User: A lone tyrosine sits on a strand, among helices and loops, at a site on the quinol monooxygenase YgiN from Rhizobium. What does a 63-residue minibinder need to fit there?

Target: MATNNNETAALAPTTYFIKFKVKPGKNADFEKAIGEVMDGVREKETGNVYCDLLRFPEDHQTYAIVERFKDVEASAIHAEGEHIETFKAAILKNDLLDGPPEVQDLAFIRSK

Starting binder: SEQTPEELEEEMRRLEARKKELKAEIKALKEAGESQGEIARKVAQFKVVNILLIPVVLMRSKQ

In silico complex, binder last:
Amino acid sequence: MATNNNETAALAPTTYFIKFKVKPGKNADFEKAIGEVMDGVREKETGNVYCDLLRFPEDHQTYAIVERFKDVEASAIHAEGEHIETFKAAILKNDLLDGPPEVQDLAFIRSK
Amino acid sequence: SEQTPEELEEEMRRLEARKKELKAEIKALKEAGESQGEIARKVAQFKVVNILLIPVVLMRSKQ
Repeated sequence: MATNNNETAALAPTTYFIKFKVKPGKNADFEKAIGEVMDGVREKETGNVYCDLLRFPEDHQTYAIVERFKDVEASAIHAEGEHIETFKAAILKNDLLDGPPEVQDLAFIRSK
Repeated sequence: SEQTPEELEEEMRRLEARKKELKAEIKALKEAGESQGEIARKVAQFKVVNILLIPVVLMRSKQ
């Protein structure tokens, strides 16, 4: 009897911190492009727990995404999603980014 | 420094190959049911290559 699979969704929620450096003058275009990704996640990815877009208060050209998925399977599905390809096209078409991004996987510890 | 069109094309091929390799590694790790931490790290690497590096090289190749 596999009674503990749901209770042990403890392979753990998978969390990512992603930093984007946005070119001067491109903030609105970037927010539109990433917002469309986030809308797609909200509407279609039941494995996403949250996805927040943040901006550094002392450097308005640096944004962050903090996202959590129910498990690593959900995170891999997201990473291969068609909305990601659309975002890539927007980055290229509008020349949005001003440097290499940072992506870090993080261990989930707790939420309220 | 200034890269030739040929150098940019080779860099694109290398990045696409790396993307494919990471995708295959993620699939293999998922099917094995092994290290969730390792899968998450590979997904992070895939995000960097796919979303950020490939578009930058494409952008340079248009100049």

Model: Substitutions offer clues, though every structure and effect here comes from comparing predictions, with nothing measured. The starting binder has no reliable placement on the target.

User: Then binder K19, in the first helix, and K47, in the second, have no known partners. Would K19F+K47R bind less well than the start?

Model: Yes, less well, by prediction. The placement stays uncertain, so contacts cannot explain it.

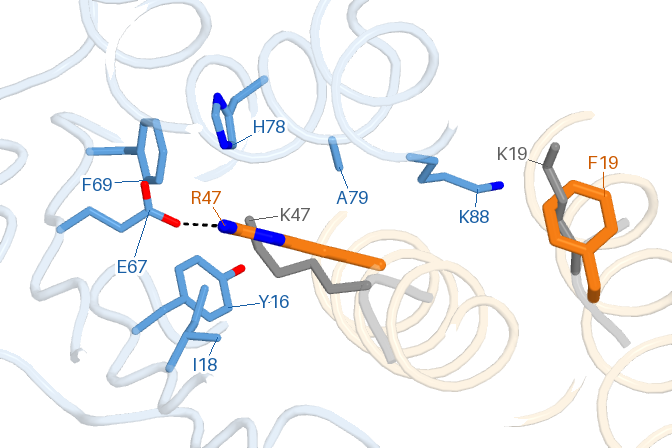
K19F+K47R near target Y16, E67 and K88, with old side chains gray, new ones orange and target residues blue. Dashes in these pictures mark polar contacts in a single prediction; only those that persist from model to model count as bonds in the text.

User: Is V43A+F46M+I51F, at equally unplaced second-helix positions, better, worse or the same?

Model: Predicted worse, again without a trustworthy interface. The start remains the working design.

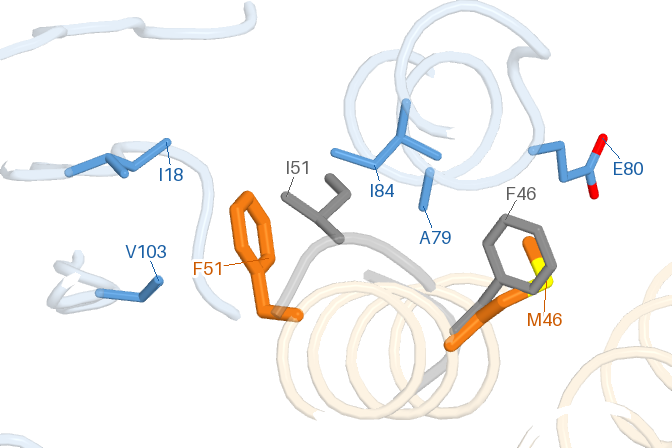
F46M and I51F near target A79, E80 and V103, with the old binder overlaid on the new pose.

User: Say what K23L+A44S, one unplaced position in each binder helix, does to the interaction.

Model: It loosens the modelled interaction and is dropped. No dependable contacts show why.

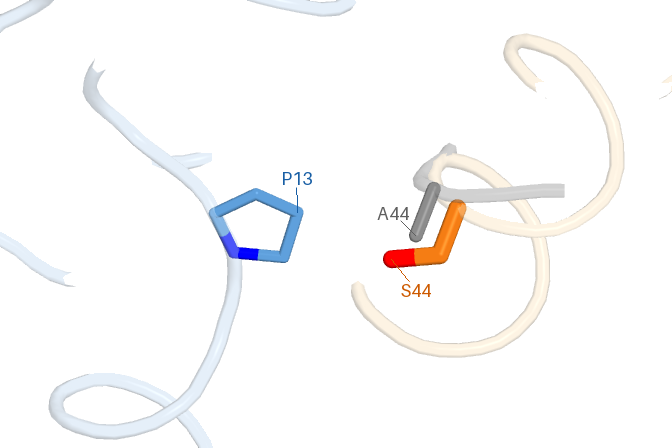
A44S near target P13, with the old binder overlaid on the new pose.

User: Binder K20 and P55 also lack defined partners. Does K20A+P55A tighten or loosen the complex?

Model: It tightens the predicted complex and becomes the working design. A55 rests against target P100, while A20 makes no lasting contact. Proline disrupts helices, so removing it may steady the second helix, though neither substitution appears alone.

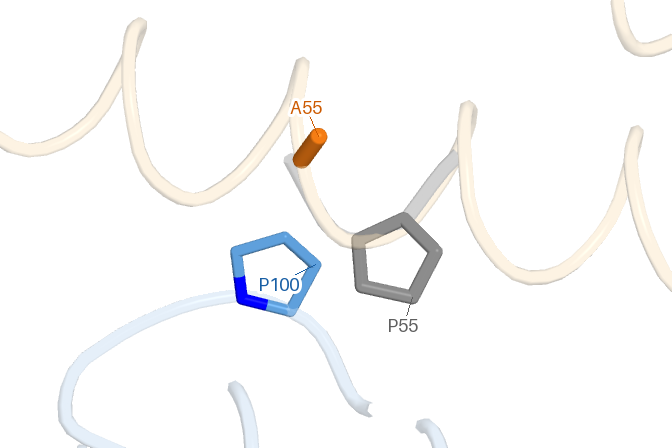
P55A beside target P100.

User: Now binder G37 grazes target T8, I51 lies against target P101 and V103, and I54 meets target K88, P100 and P101. Would G37S+I51E+I54V tighten or loosen the grip?

Model: Loosen it greatly, in the model, so it is discarded. The binder no longer settles reliably. A charge in this nonpolar patch, together with a smaller residue at 54, probably undermines the packing.

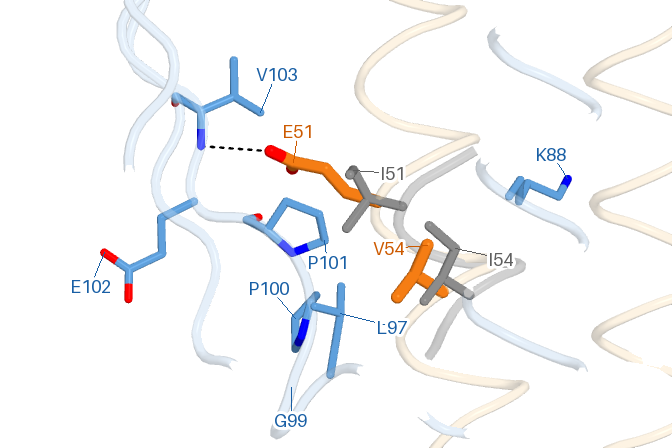
I51E and I54V near target K88, P100, P101 and V103.

User: Binder L53 brushes target K88, and V57 contacts target L92. With L53Q+V57L, is binding predicted to drop?

Model: No, it is predicted to rise, and both carry forward. Q53 hydrogen-bonds to target K88, while L57 presses against K88 and L92, plausibly suiting both the lysine's charged tip and its hydrocarbon stem. Binder N50 also gains a hydrogen bond to the backbone of target A79.

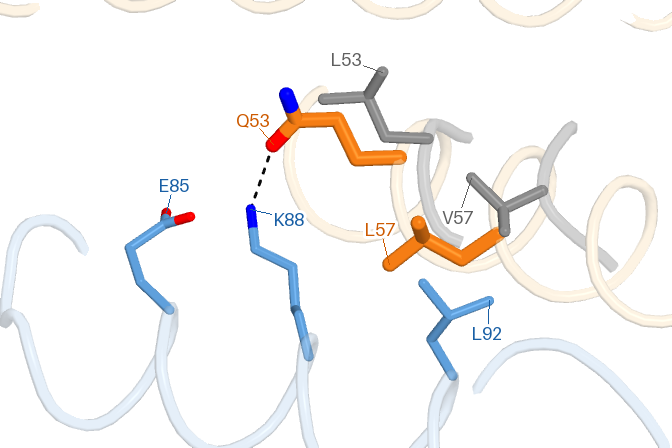
L53Q+V57L near target E85, K88 and L92.

User: Binder K47 lies against target Y16 and forms a salt bridge with target D105, while A55 meets target P100. Would K47F+A55V bind less well?

Model: Yes, far less well in the prediction, so neither stays. F47 contacts target Y16, H78 and A79 but loses the salt bridge, and V55 still meets P100. The missing charge may matter, as may valine's poorer fit in a helix.

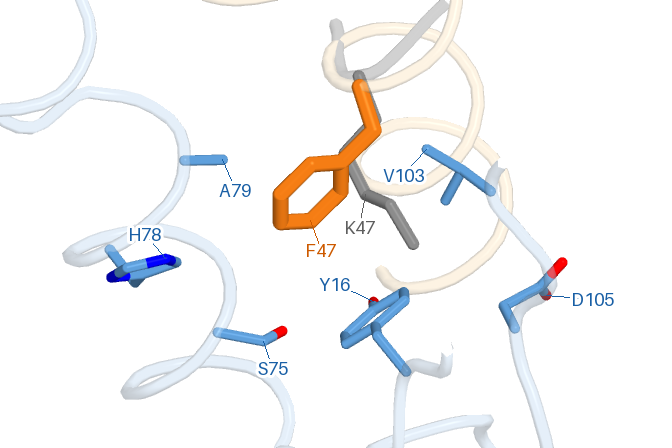
K47F near target Y16, H78, A79 and D105.

User: Binder I39 touches target V72, and I54 touches target K88, I91 and P101. Is I39Y+I54V better, worse or the same?

Model: Computed to be worse, and not kept. Y39 adds target E73, while V54 trades target I91 for P100. Valine may be too short to fill that space, though the tyrosine could share the blame.

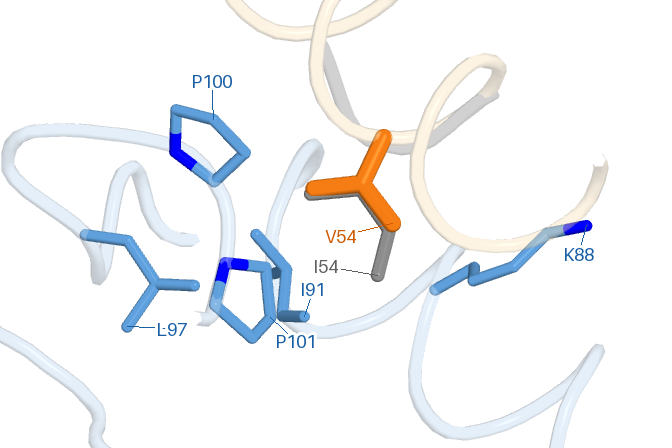
I54V near target K88, I91, P100 and P101.

User: With I54 still in place and binder L58 against target G99 and P100, say what I54M+L58T does.

Model: It tightens the predicted interaction, and both join the working design. M54 keeps the isoleucine's partners and reaches target F87, while T58 only skims target I91, D95, L97 and G99. Flexible methionine probably fills the space between the target's helix and loop better.

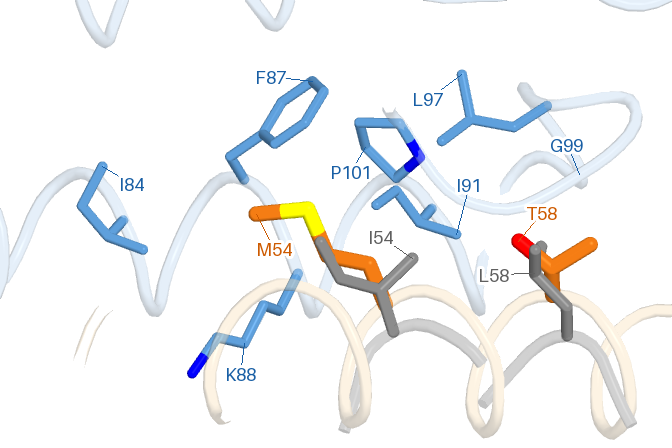
I54M+L58T near target F87, I91, L97 and P101.

User: Binder K47 now leans on target Y16, and R60 on target L92. Does K47R+R60L tighten or loosen the modelled complex?

Model: It tightens it, and both are kept. R47 holds Y16 and forms a salt bridge with target E67, while L60 hardly reaches L92. Arginine's reach may help once the binder is seated, since K47R with K19F fares worse on the unplaced start.

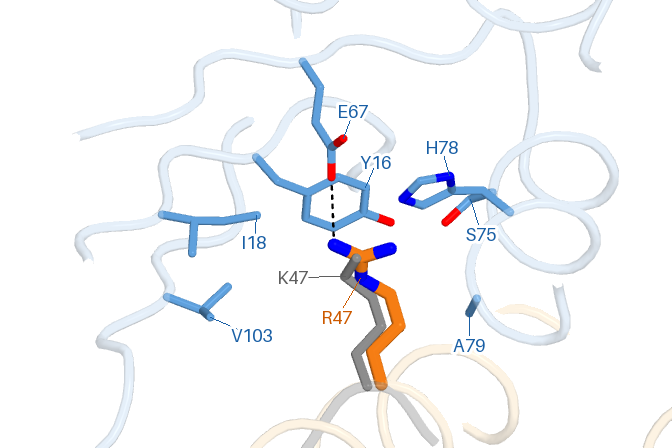
K47R near target Y16 and E67.

User: Binder Q53 hydrogen-bonds to target K88, and T58 now sits against target L97 and G99. Would Q53A+T58E tighten or loosen the grip?

Model: Loosen it, by prediction, so Q53 and T58 stay. E58 adds a hydrogen bond to the backbone of target G99, but A53 loses the one to K88, perhaps the costlier change. Binder K30 also loses its salt bridge with target E73.

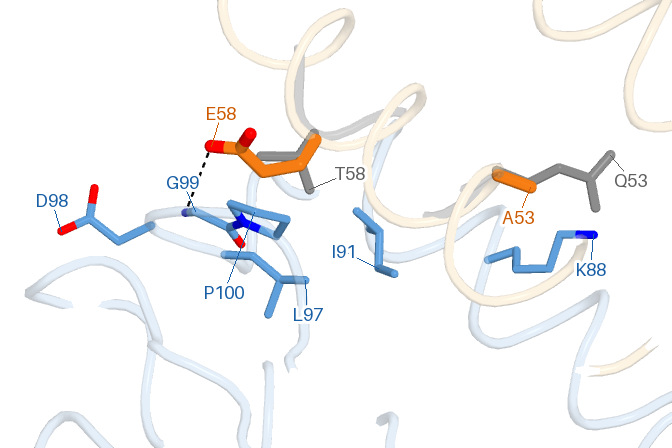
Q53A+T58E near target K88, L97 and G99.

User: Binder I39 grazes target V72, I51 contacts target V103, and S61 meets target L92 and D95, hydrogen-bonding to the latter. Is binding predicted to drop with I39L+I51T+S61A?

Model: No, it is predicted to rise, and all three carry forward. L39 settles against V72, T51 lightly brushes target P101 and V103, and A61 keeps the serine's neighbors without the hydrogen bond. Closer packing at 39 and alanine's preference for helices may outweigh the losses.

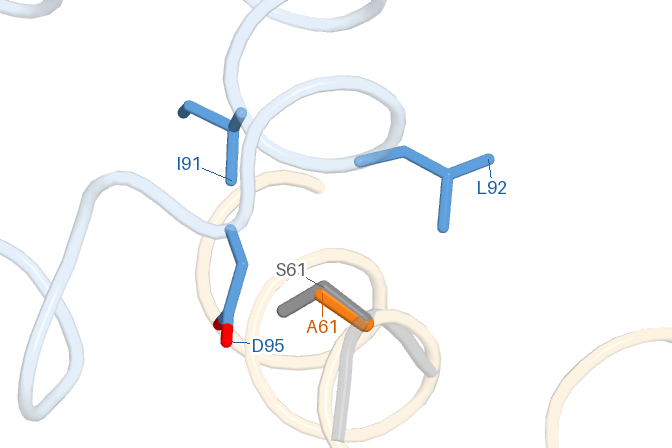
S61A near target I91, L92 and D95.

User: Binder Q36 skims target A9 and V72, and A61 adjoins target L92 and D95. Would Q36F+A61Y bind less well?

Model: Yes, predicted binding falls sharply, and the pair is dropped. F36 rests on A9 and Y61 keeps the alanine's partners, but binder T58 loses target L97 and G99. The bulky tyrosine may lever this end away.

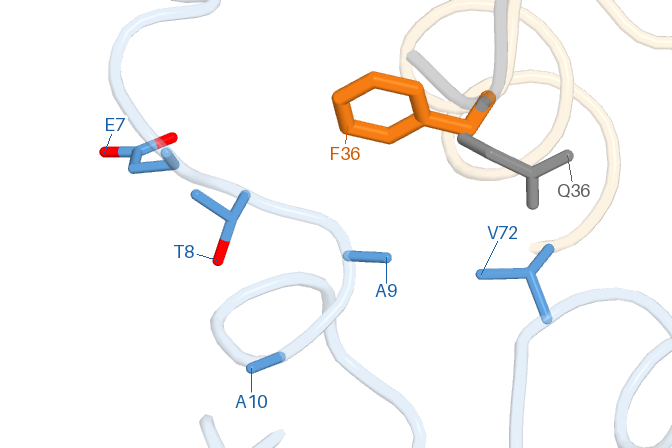
Q36F near target A9 and V72.

User: Binder G37 grazes target A9, and L39 contacts target V72. Is G37S+L39M better, worse or the same?

Model: About the same in the model, so the working design stands. S37 brushes target T8 and L11, and M39 keeps V72, apparently an even trade. This suggests G37S is not the main problem in G37S+I51E+I54V.

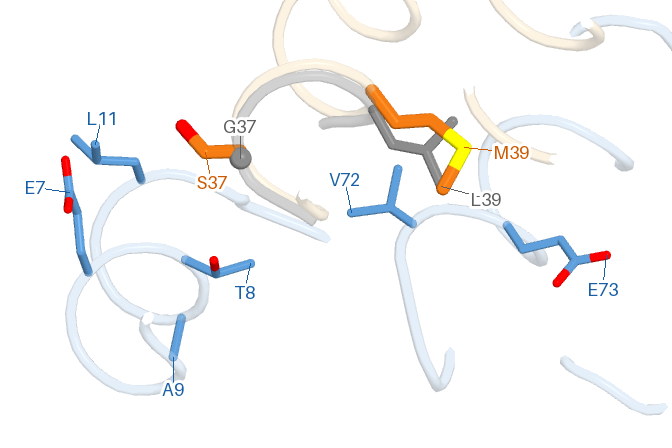
G37S+L39M near target T8, L11 and V72.

User: With binder L39 on target V72, and A61 on target L92 and D95, say what L39F+A61E does.

Model: It loosens the computed interaction and is set aside. F39 adds target E73. E61 gains a salt bridge with target K23 and a hydrogen bond to the backbone of target L96, but lies near the negative D95. Repulsion there, or bulk at either position, may outweigh the gains.

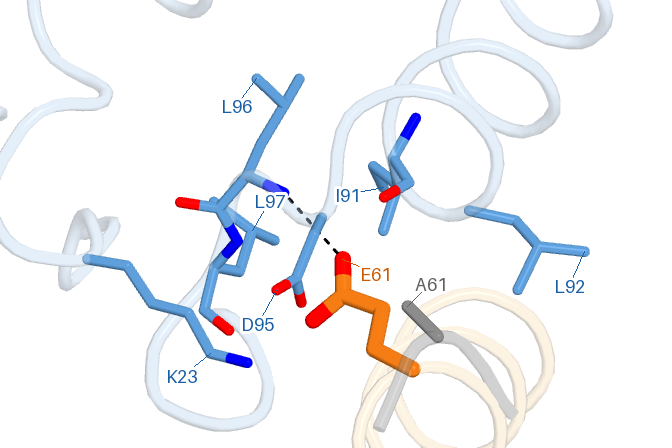
A61E near target K23, D95 and L96.

User: Binder I26, in the first helix, skims target A76 and E80, L39 meets target V72, and L60 grazes target L92. Does I26Y+L39V+L60M tighten or loosen the complex?

Model: Neither, as modelled binding is about level, and it is not adopted. Y26 rests on A76 and hydrogen-bonds to E80, V39 loses steady contact, and M60 still grazes L92. Gains and losses plausibly cancel.

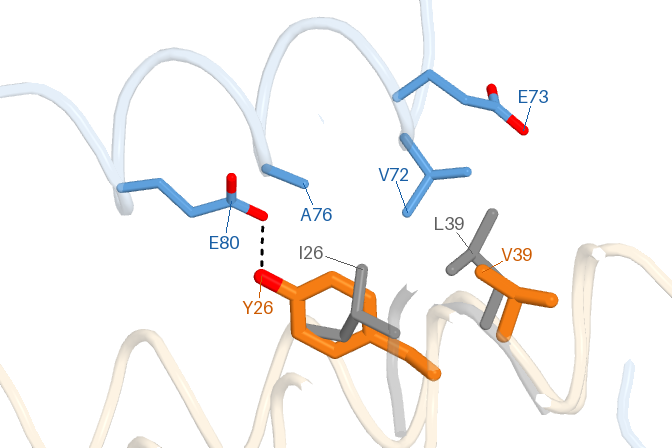
I26Y and L39V near target V72, A76 and E80.

User: Which design is best overall?

Model: The one carrying K20A+I39L+K47R+I51T+L53Q+I54M+P55A+V57L+L58T+R60L+S61A. It is predicted to bind far better than the start, with a confidently modelled interface.

Final binder: SEQTPEELEEEMRRLEARKAELKAEIKALKEAGESQGELARKVAQFRVVNTLQMAVLTMLAKQ

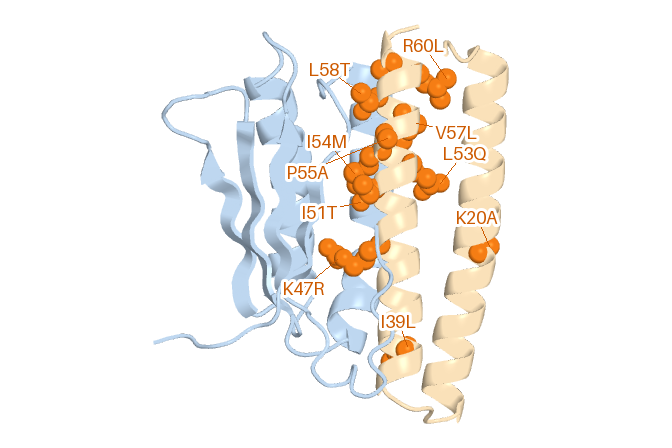
The final complex, with the target pale blue, the binder pale orange and substituted side chains as orange spheres.

User: What does this target want from a binder?

Model: The predictions favor an unbroken second helix carrying most of the interface, though grouped substitutions leave individual credit uncertain. Its polar anchors are arginine at 47, against target Y16 and E67, and the amides N50 and Q53, hydrogen-bonding to target K88.

For packing, they favor methionine at 54 reaching target F87 and I91, leucine at 57 on target K88 and L92, and leucine or methionine at 39 on target V72. Binder V43 and F46 cover the target from V72 to E80. Small residues suit the loops: alanine at 55 by target P100, threonine at 58 by target L97 and G99, and alanine at 61 by target D95.

The predictions argue against proline at binder position 55, valine at 54, glutamate at 51, aromatic rings at 39 or 47, and bulky or acidic side chains at 61.